The target was a NIPSNAP domain-containing protein from Stappiaceae, and the sequence used may represent a single domain of it.

Target sequence: MITCYIKYEIEPAKLNEFEEYARMWIPLVEKFGGTHHGYYLPHESPSDLAVCLFSFPSLADYEAYRAKSMEDADCQKAFRFAEETACIRRYDRHFLRPVT

Starting binder, a 93-residue minibinder: NKKEAKKIFKEIKQIRKEIVKVVEKYDKGKISKKELLKAFKKYGKEFRKIKKKLKKLIKKADEATKEELYFLLFFAQDSHQNLLDVKAFVKSR

Predicted complex (target, then binder):
Amino acid sequence: MITCYIKYEIEPAKLNEFEEYARMWIPLVEKFGGTHHGYYLPHESPSDLAVCLFSFPSLADYEAYRAKSMEDADCQKAFRFAEETACIRRYDRHFLRPVT
Amino acid sequence: NKKEAKKIFKEIKQIRKEIVKVVEKYDKGKISKKELLKAFKKYGKEFRKIKKKLKKLIKKADEATKEELYFLLFFAQDSHQNLLDVKAFVKSR
């Protein structure tokens, strides 16, 4: 089991767009065999921070998801949405091992 | 430019498929950590070449084609960053 943690710096004026982006990705990660643990956005705070976590059974399963997402029409729509809105300024991706 | 854009998309797709295969071999113990990292170095070079190619094409393209090339550049940048993030994880093990 591997957990992907993404820390986002979002464009504060586009928080609504980022929330829409997040709603697209929750079911898409699960479509390709992942478990989504949620997105977490600023709550009444002038912050550009958002985070998400999701897991796959293995690093190979995660990479398979990434490869398949490239060709998936719904994933392509989500990628184009992020590119067109520029709601994400930058992100940091980390792979974590859950304690079980 | 549209023909070249489709070719570049196929190149990125092929590299990602190869990454899946080599990571599967590593997860199954069929190749070493050293062999995996060597493969990642090769794929990193390929992504850098693709990004350079896209930047040159963007300079020459009309507005409609530029939009598609910017999207492909976004894909290439994300793919390369994903490879680097996975590489860092593998190195830390």

The site combined a helical surface, running from target L59 to E83, with strand residues including I2, Y91, R93 and F95. It mixed nonpolar side chains, such as L59, M70 and F79, with charged ones, such as E63, R66 and R80. The binder met it with helices 1 and 3.

All structures and outcomes here reflect how a structure prediction model saw the interface, and none came from an experiment. Each mutant was built on the best design so far, called the template, and compared with it. Changes always refer to binder residues.

## Mutant 1: F71E

F71E left predicted binding unchanged. In helix 3, binder F71 had rested against target F79 and R80. The glutamate gave up that packing for a salt bridge to R80, while binder E68 lost its own bridge to that arginine and binder F74 lost contact with target E83. The new charge pair may simply have offset the losses. The starting design remained the template.

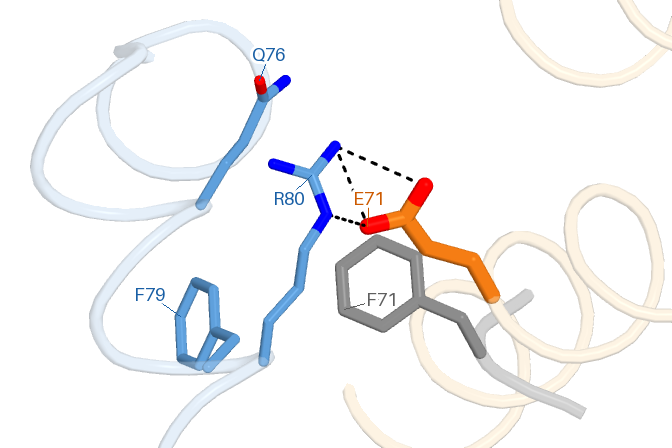
F71E beside target Q76, F79 and R80, with the old side chain in gray, the new one in orange and target residues in blue. These views use one predicted model apiece and draw its polar contacts as dashes; the description keeps to bonds found in a majority of the models.

## Mutant 2: Y70N/D78W

Y70N/D78W produced a predicted loss and was dropped. Binder position 70 only grazed target E83 before and after. Binder D78, also in helix 3, had formed salt bridges with target R66 and R93 and a hydrogen bond with Y91. Tryptophan replaced these with packing on F79 and Y91. Removing an acid from between arginines was the likelier cause, although the changes were not separated.

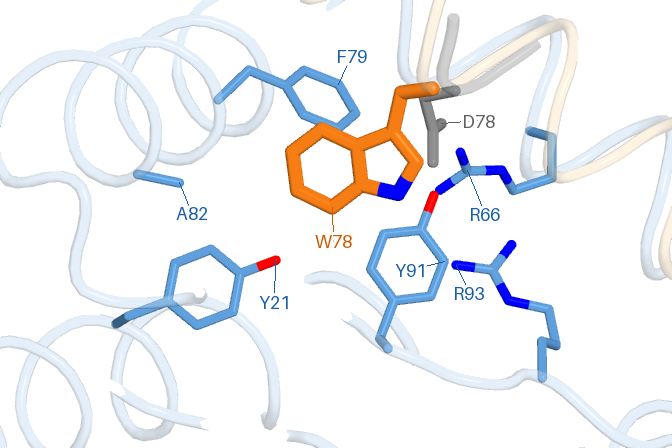
D78W among target R66, F79, Y91 and R93.

## Mutant 3: F71D

With F71D, predicted binding stayed level, and the template was kept. Like glutamate, aspartate traded the packing on target F79 and R80 for a salt bridge to R80, and binder E68 again lost its bridge. It also sat near the like-charged target E83. The aromatic ring appeared dispensable when an acid took its place.

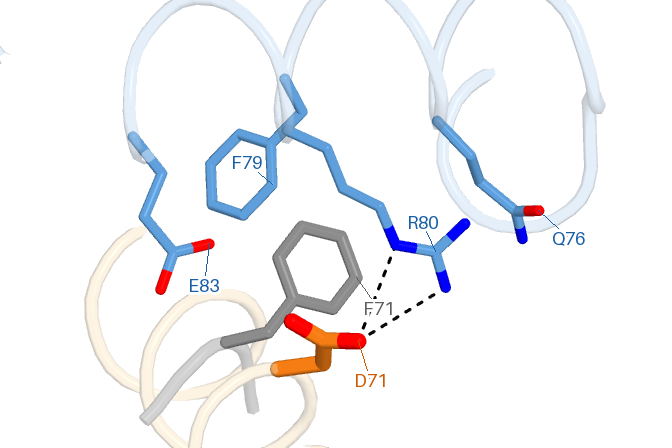
F71D near target F79, R80 and E83.

## Mutant 4: E24P/R93H

Predicted binding was reduced by E24P/R93H, so neither change was retained. Proline preserved the contact of binder position 24 with target A60, but nearby binder V20 lost E63 and A64, and V23 lost E63. Binder R93, a loop residue without a stable target contact, became a histidine touching target R97. Proline lacks a backbone amide hydrogen and may have distorted helix 1, though the pairing left that uncertain.

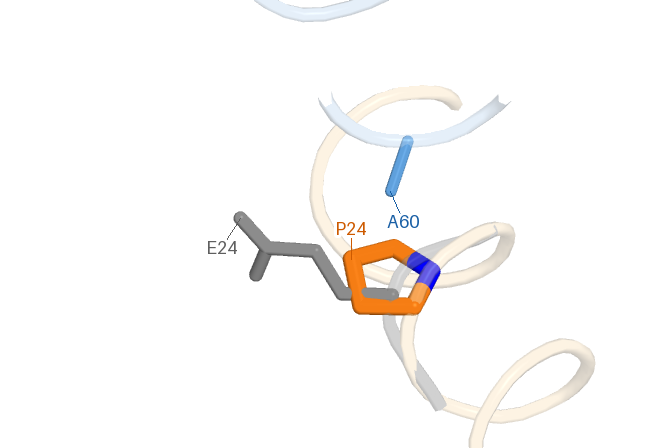
E24P next to target A60.

## Mutant 5: N82D/D85E

N82D/D85E gave a predicted loss and was set aside. Binder N82, in helix 3, had hydrogen-bonded to target Y62, E63 and R93. Aspartate kept the Y62 bond and gained salt bridges to R66 and R93, but placed a negative charge beside E63. Binder E85 kept the bridge to target R93 while approaching another acid, target D92. Binder F74 and F89 also lost contacts with target E83 and L59, respectively. Repulsion at either changed position may have outweighed the new bridges.

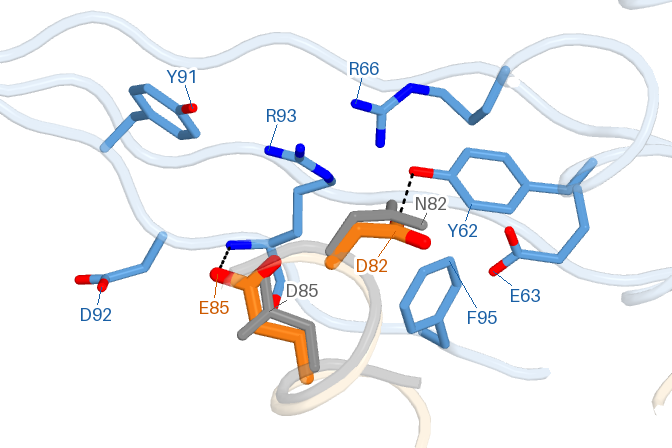
N82D/D85E facing target Y62, E63, R66, D92 and R93.

## Mutant 6: F9Q/D27E

F9Q/D27E made no appreciable difference to predicted binding, and the template stood. In helix 1, binder F9 had packed against target M70, which glutamine scarcely reached. Binder D27 had hydrogen-bonded to the backbone of target A60, and the longer glutamate bonded to the backbones of both L59 and A60 while leaning on L59. Binder V23 lost target E63, and E24 lost A60. The changes were either both minor or mutually offsetting.

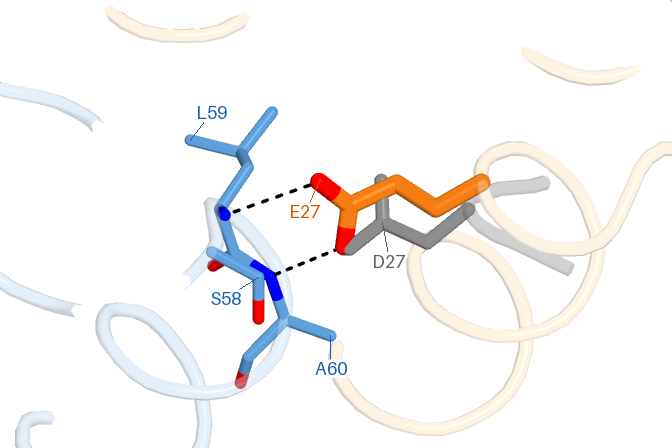
D27E beside target S58, L59 and A60.

## Mutant 7: E68R

E68R brought neither a predicted gain nor a loss and was not kept. Binder E68, in helix 3, had formed a salt bridge with target R80, whereas arginine found no lasting partner. Binder F74 also lost target E83. Since even charge reversal was tolerated, this bridge probably contributed little.

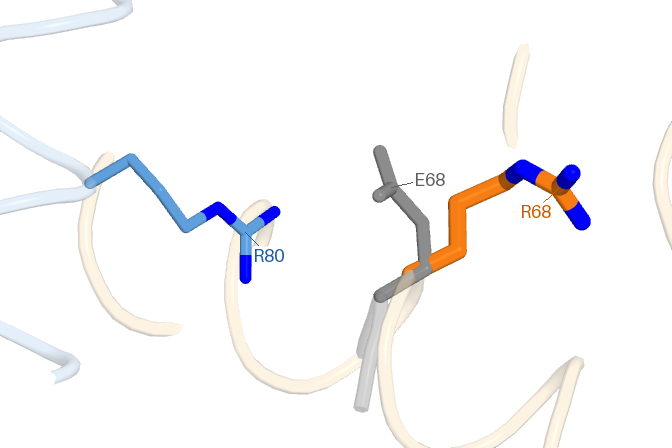
E68R near target R80.

## Mutant 8: D27F

D27F reduced predicted binding and was discarded. Phenylalanine packed on target L59 but could not accept the hydrogen bond from the A60 backbone. Binder V23 and E24 lost the same contacts as in mutant 6, where predicted binding had held. This suggested that a polar group suited the spot better than a bulky ring.

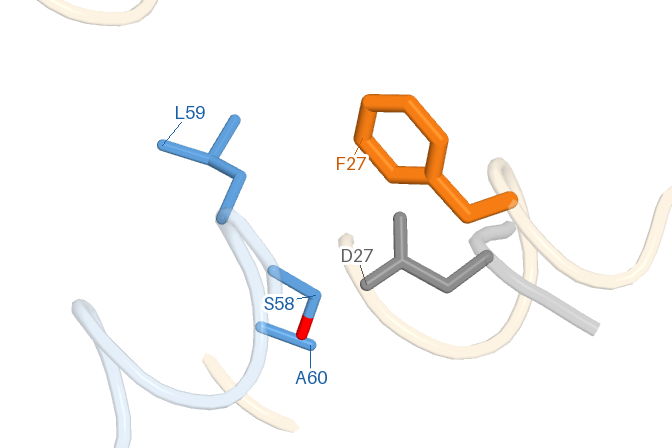
D27F against target S58, L59 and A60.

## Mutant 9: V20W/V86F

The outcome of V20W/V86F was a predicted loss, leaving the template in place. In helix 1, binder W20 retained valine's contacts with target E63 and A64 and added K68. In helix 3, binder F86 retained target L59 and F95 and added Y62 and E63. The added contacts did not explain the loss. One or both rings may have been too large to let the helices seat well.

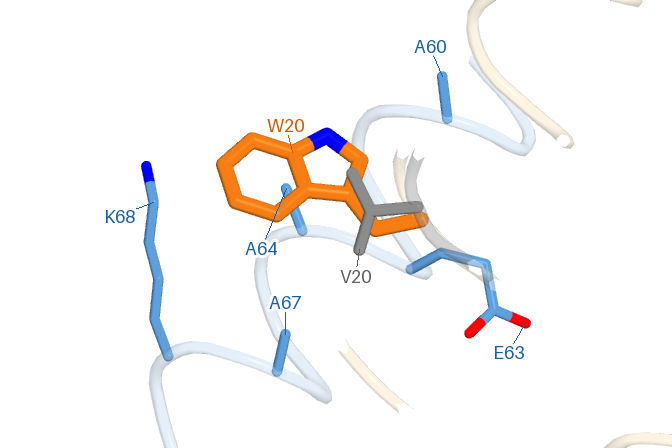
V20W over target E63, A64 and K68.

## Mutant 10: Y70R/F75W

Predicted binding was unchanged by Y70R/F75W, which was not carried forward. Binder position 70 still only brushed target E83. Binder F75 had packed on target M70 and F79, and tryptophan kept M70 but exchanged F79 for Q76. Binder F74 gained target A82. This part of helix 3 seemed able to accommodate a larger aromatic.

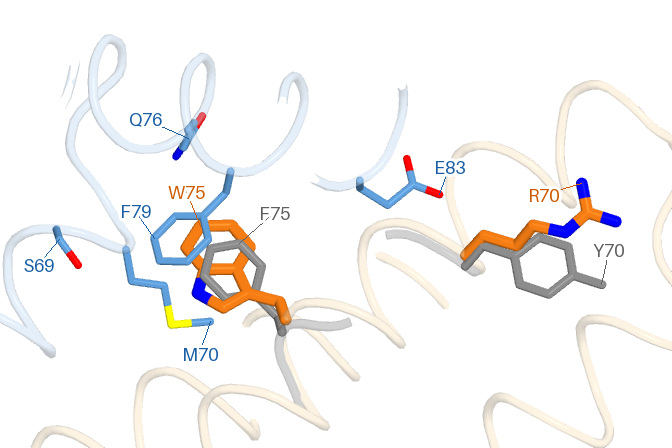
Y70R/F75W with target M70, Q76, F79 and E83.

## Mutant 11: D27E/V86I

D27E/V86I matched the template in predicted binding and did not replace it. Binder E27 repeated the contact changes seen in mutant 6. Binder I86 kept valine's packing on target L59 and F95 and also reached E63. A modestly larger aliphatic side chain apparently fitted this nonpolar patch, with no evident benefit.

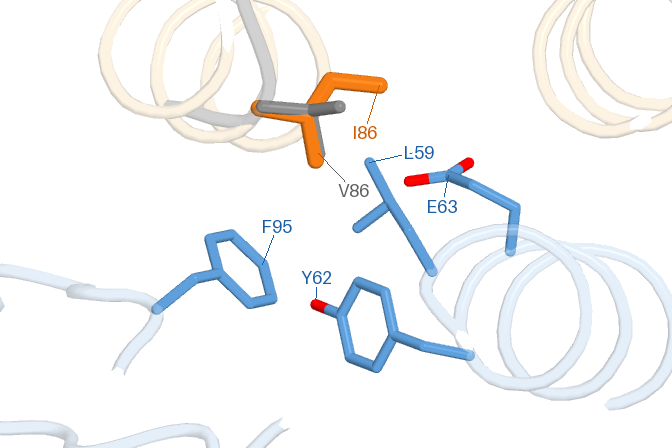
V86I beside target L59, Y62, E63 and F95.

## Mutant 12: V23I

For V23I, predicted binding held steady, as did the template. Isoleucine packed on target L59, A60 and E63, just as valine had from this position in helix 1. Binder E24 lost its contact with A60, and binder D27 lost its hydrogen bond there. That bond thus looked dispensable, so its absence alone probably did not explain the result for D27F.

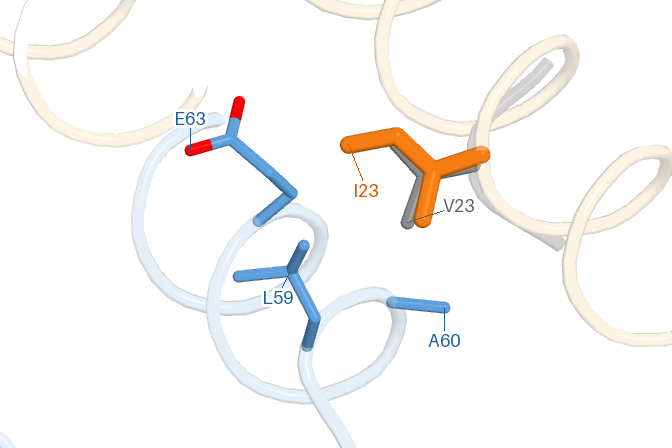
V23I against target L59, A60 and E63.

## Mutant 13: V23K

V23K caused a large predicted loss and was rejected. Valine had nestled against target L59, A60 and E63, but the lysine mutant could not be placed on the target with confidence, so its contacts were unknown. Given the tolerance for isoleucine, a long charged side chain probably could not be buried here, even with target E63 nearby.

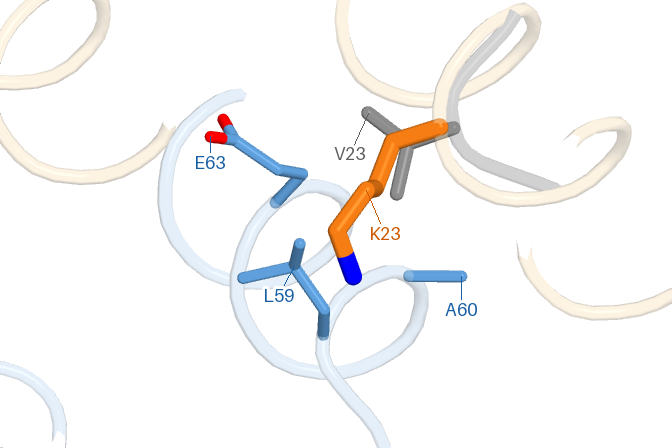
V23K laid onto the template's pose, with target L59, A60 and E63.

## Mutant 14: F40L

F40L had no clear effect on predicted binding and was left behind. The position lay in binder helix 2, and neither side chain made a consistent target contact. A conservative hydrophobic swap away from the interface presumably disturbed little.

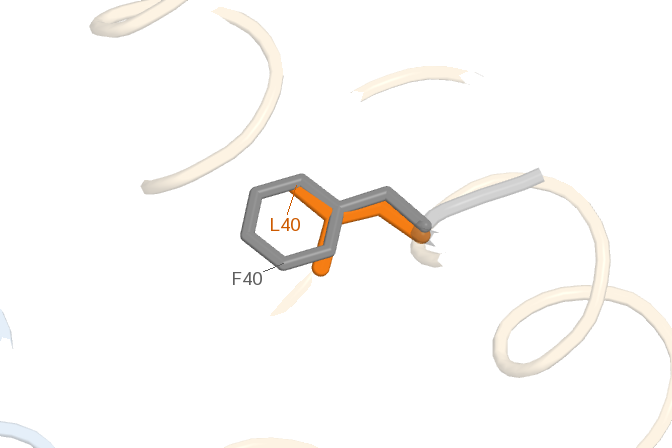
F40L, with no target residue close enough to be drawn.

## Mutant 15: R93K

Under R93K, predicted binding remained the same, and the starting design was still the template. This binder loop position kept its positive charge and engaged the target stably with neither side chain, so the change probably had little to act on.

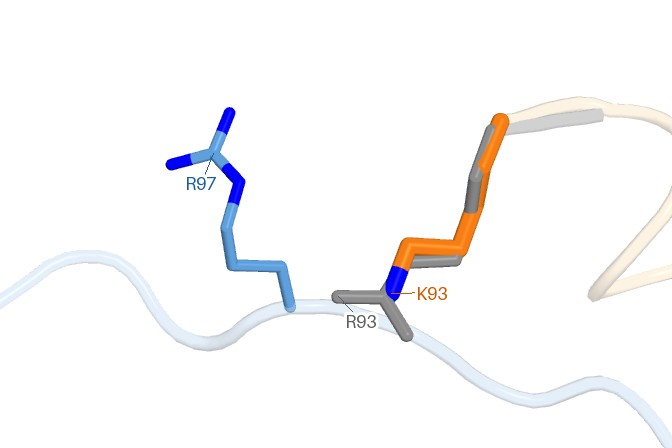
Binder change R93K near target R97.

## Mutant 16: D78Y

Predicted binding was reduced by D78Y, and the aspartate stayed. Tyrosine hydrogen-bonded to target R66 and packed on R66, F79 and Y91, but forfeited the salt bridges to R66 and R93 and the hydrogen bond to Y91. Made alone, this change supported the reading of mutant 2: aromatic packing seemed a poor substitute for a negative charge between these arginines.

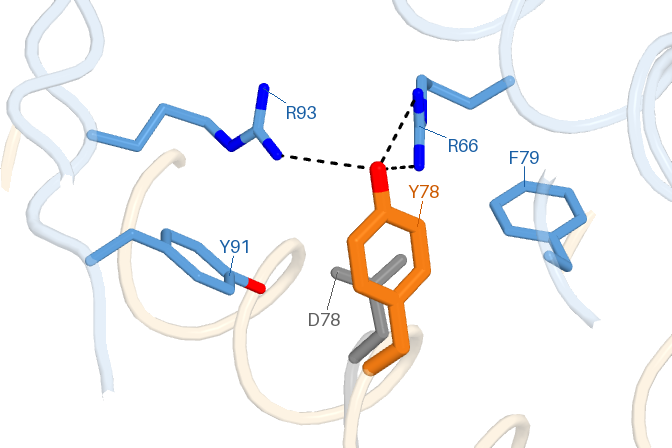
D78Y among target R66, F79, Y91 and R93.

## Mutant 17: R16Q

R16Q improved predicted binding and became the template. Binder R16, in helix 1, had touched target A67 and hydrogen-bonded to the backbone of R66, but brought its positive charge close to that arginine. Glutamine instead hydrogen-bonded to the side chain and backbone of target E63 and packed on R66, A67 and M70. Binder N82 and F74 gained packing on target R66 and A82, respectively, while binder F9 and I12 lost M70. Relief of repulsion, together with the new hydrogen bonds, plausibly explained the gain.

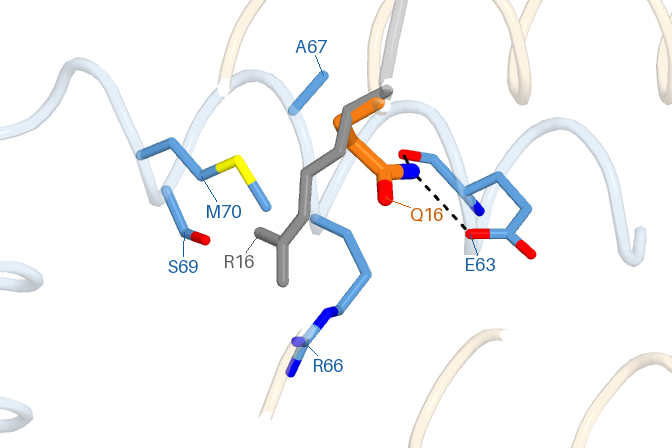
R16Q beside target E63, R66, A67 and M70.

## Mutant 18: D27E/D85K

Added to the R16Q template, D27E/D85K gave a predicted gain, and both changes were kept. Binder E27 again bonded to the backbones of target L59 and A60. Binder D85 had formed a salt bridge with target R93, whereas lysine paired with D92 and packed on R93 and F95. Binder Q81 gained hydrogen bonds to target R93 and the Y91 backbone, and D78 gained a backbone hydrogen bond with R93. Binder V23 lost target E63, and F74 lost A82 and E83.

D27E had appeared in mutants with unchanged predicted binding, which made D85K the likelier contributor, but neither was tested alone.

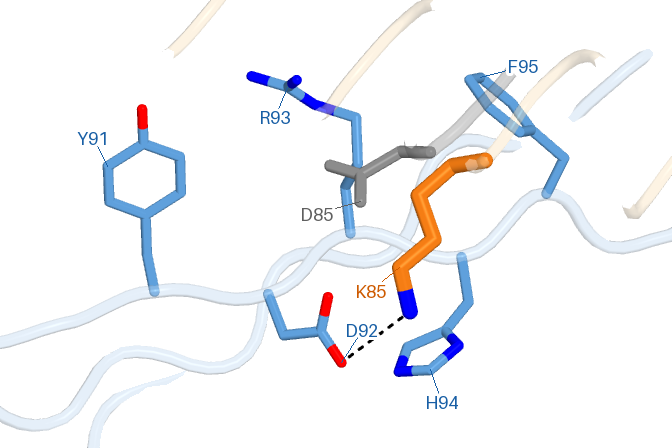
D85K facing target D92, R93 and F95.

## The resulting design

The best design overall was R16Q/D27E/D85K. It showed a large predicted gain over the start, and its interface was modelled with confidence.

Final sequence: NKKEAKKIFKEIKQIQKEIVKVVEKYEKGKISKKELLKAFKKYGKEFRKIKKKLKKLIKKADEATKEELYFLLFFAQDSHQNLLKVKAFVKSR

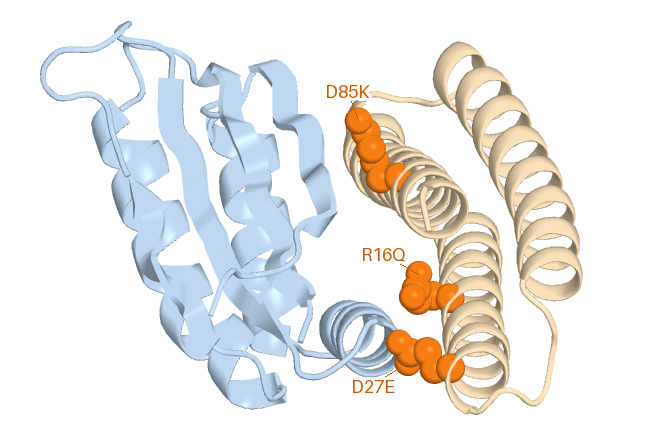
The whole final complex, with the target in pale blue, the binder in pale orange and side chains that differ from the start as orange spheres.

## What this target wanted from a binder

The predictions favored an acid at binder position 78, between target R66 and R93, and a compact hydrophobic residue, valine or isoleucine, at 23, against target L59 and A60. At 16 they favored neutral glutamine, able to bond to target E63 without repelling R66. Lysine at 85, facing target D92, was favored together with glutamate at 27, by the L59 and A60 backbone.

The best design also retained binder N82 for hydrogen bonds to target Y62 and E63, valines at 20 and 86, and aromatic packing on target F79 and F95. Binder positions 68 and 71 tolerated different chemistry.

The predictions argued most strongly against lysine at 23, and also against aromatics at 27 and 78. With less certainty, because the changes came in pairs, they disfavored proline at 24, large rings at 20 and 86, and acids brought close to target E63 and D92. Across these mutants, matching charge and size appeared to matter more than adding contacts.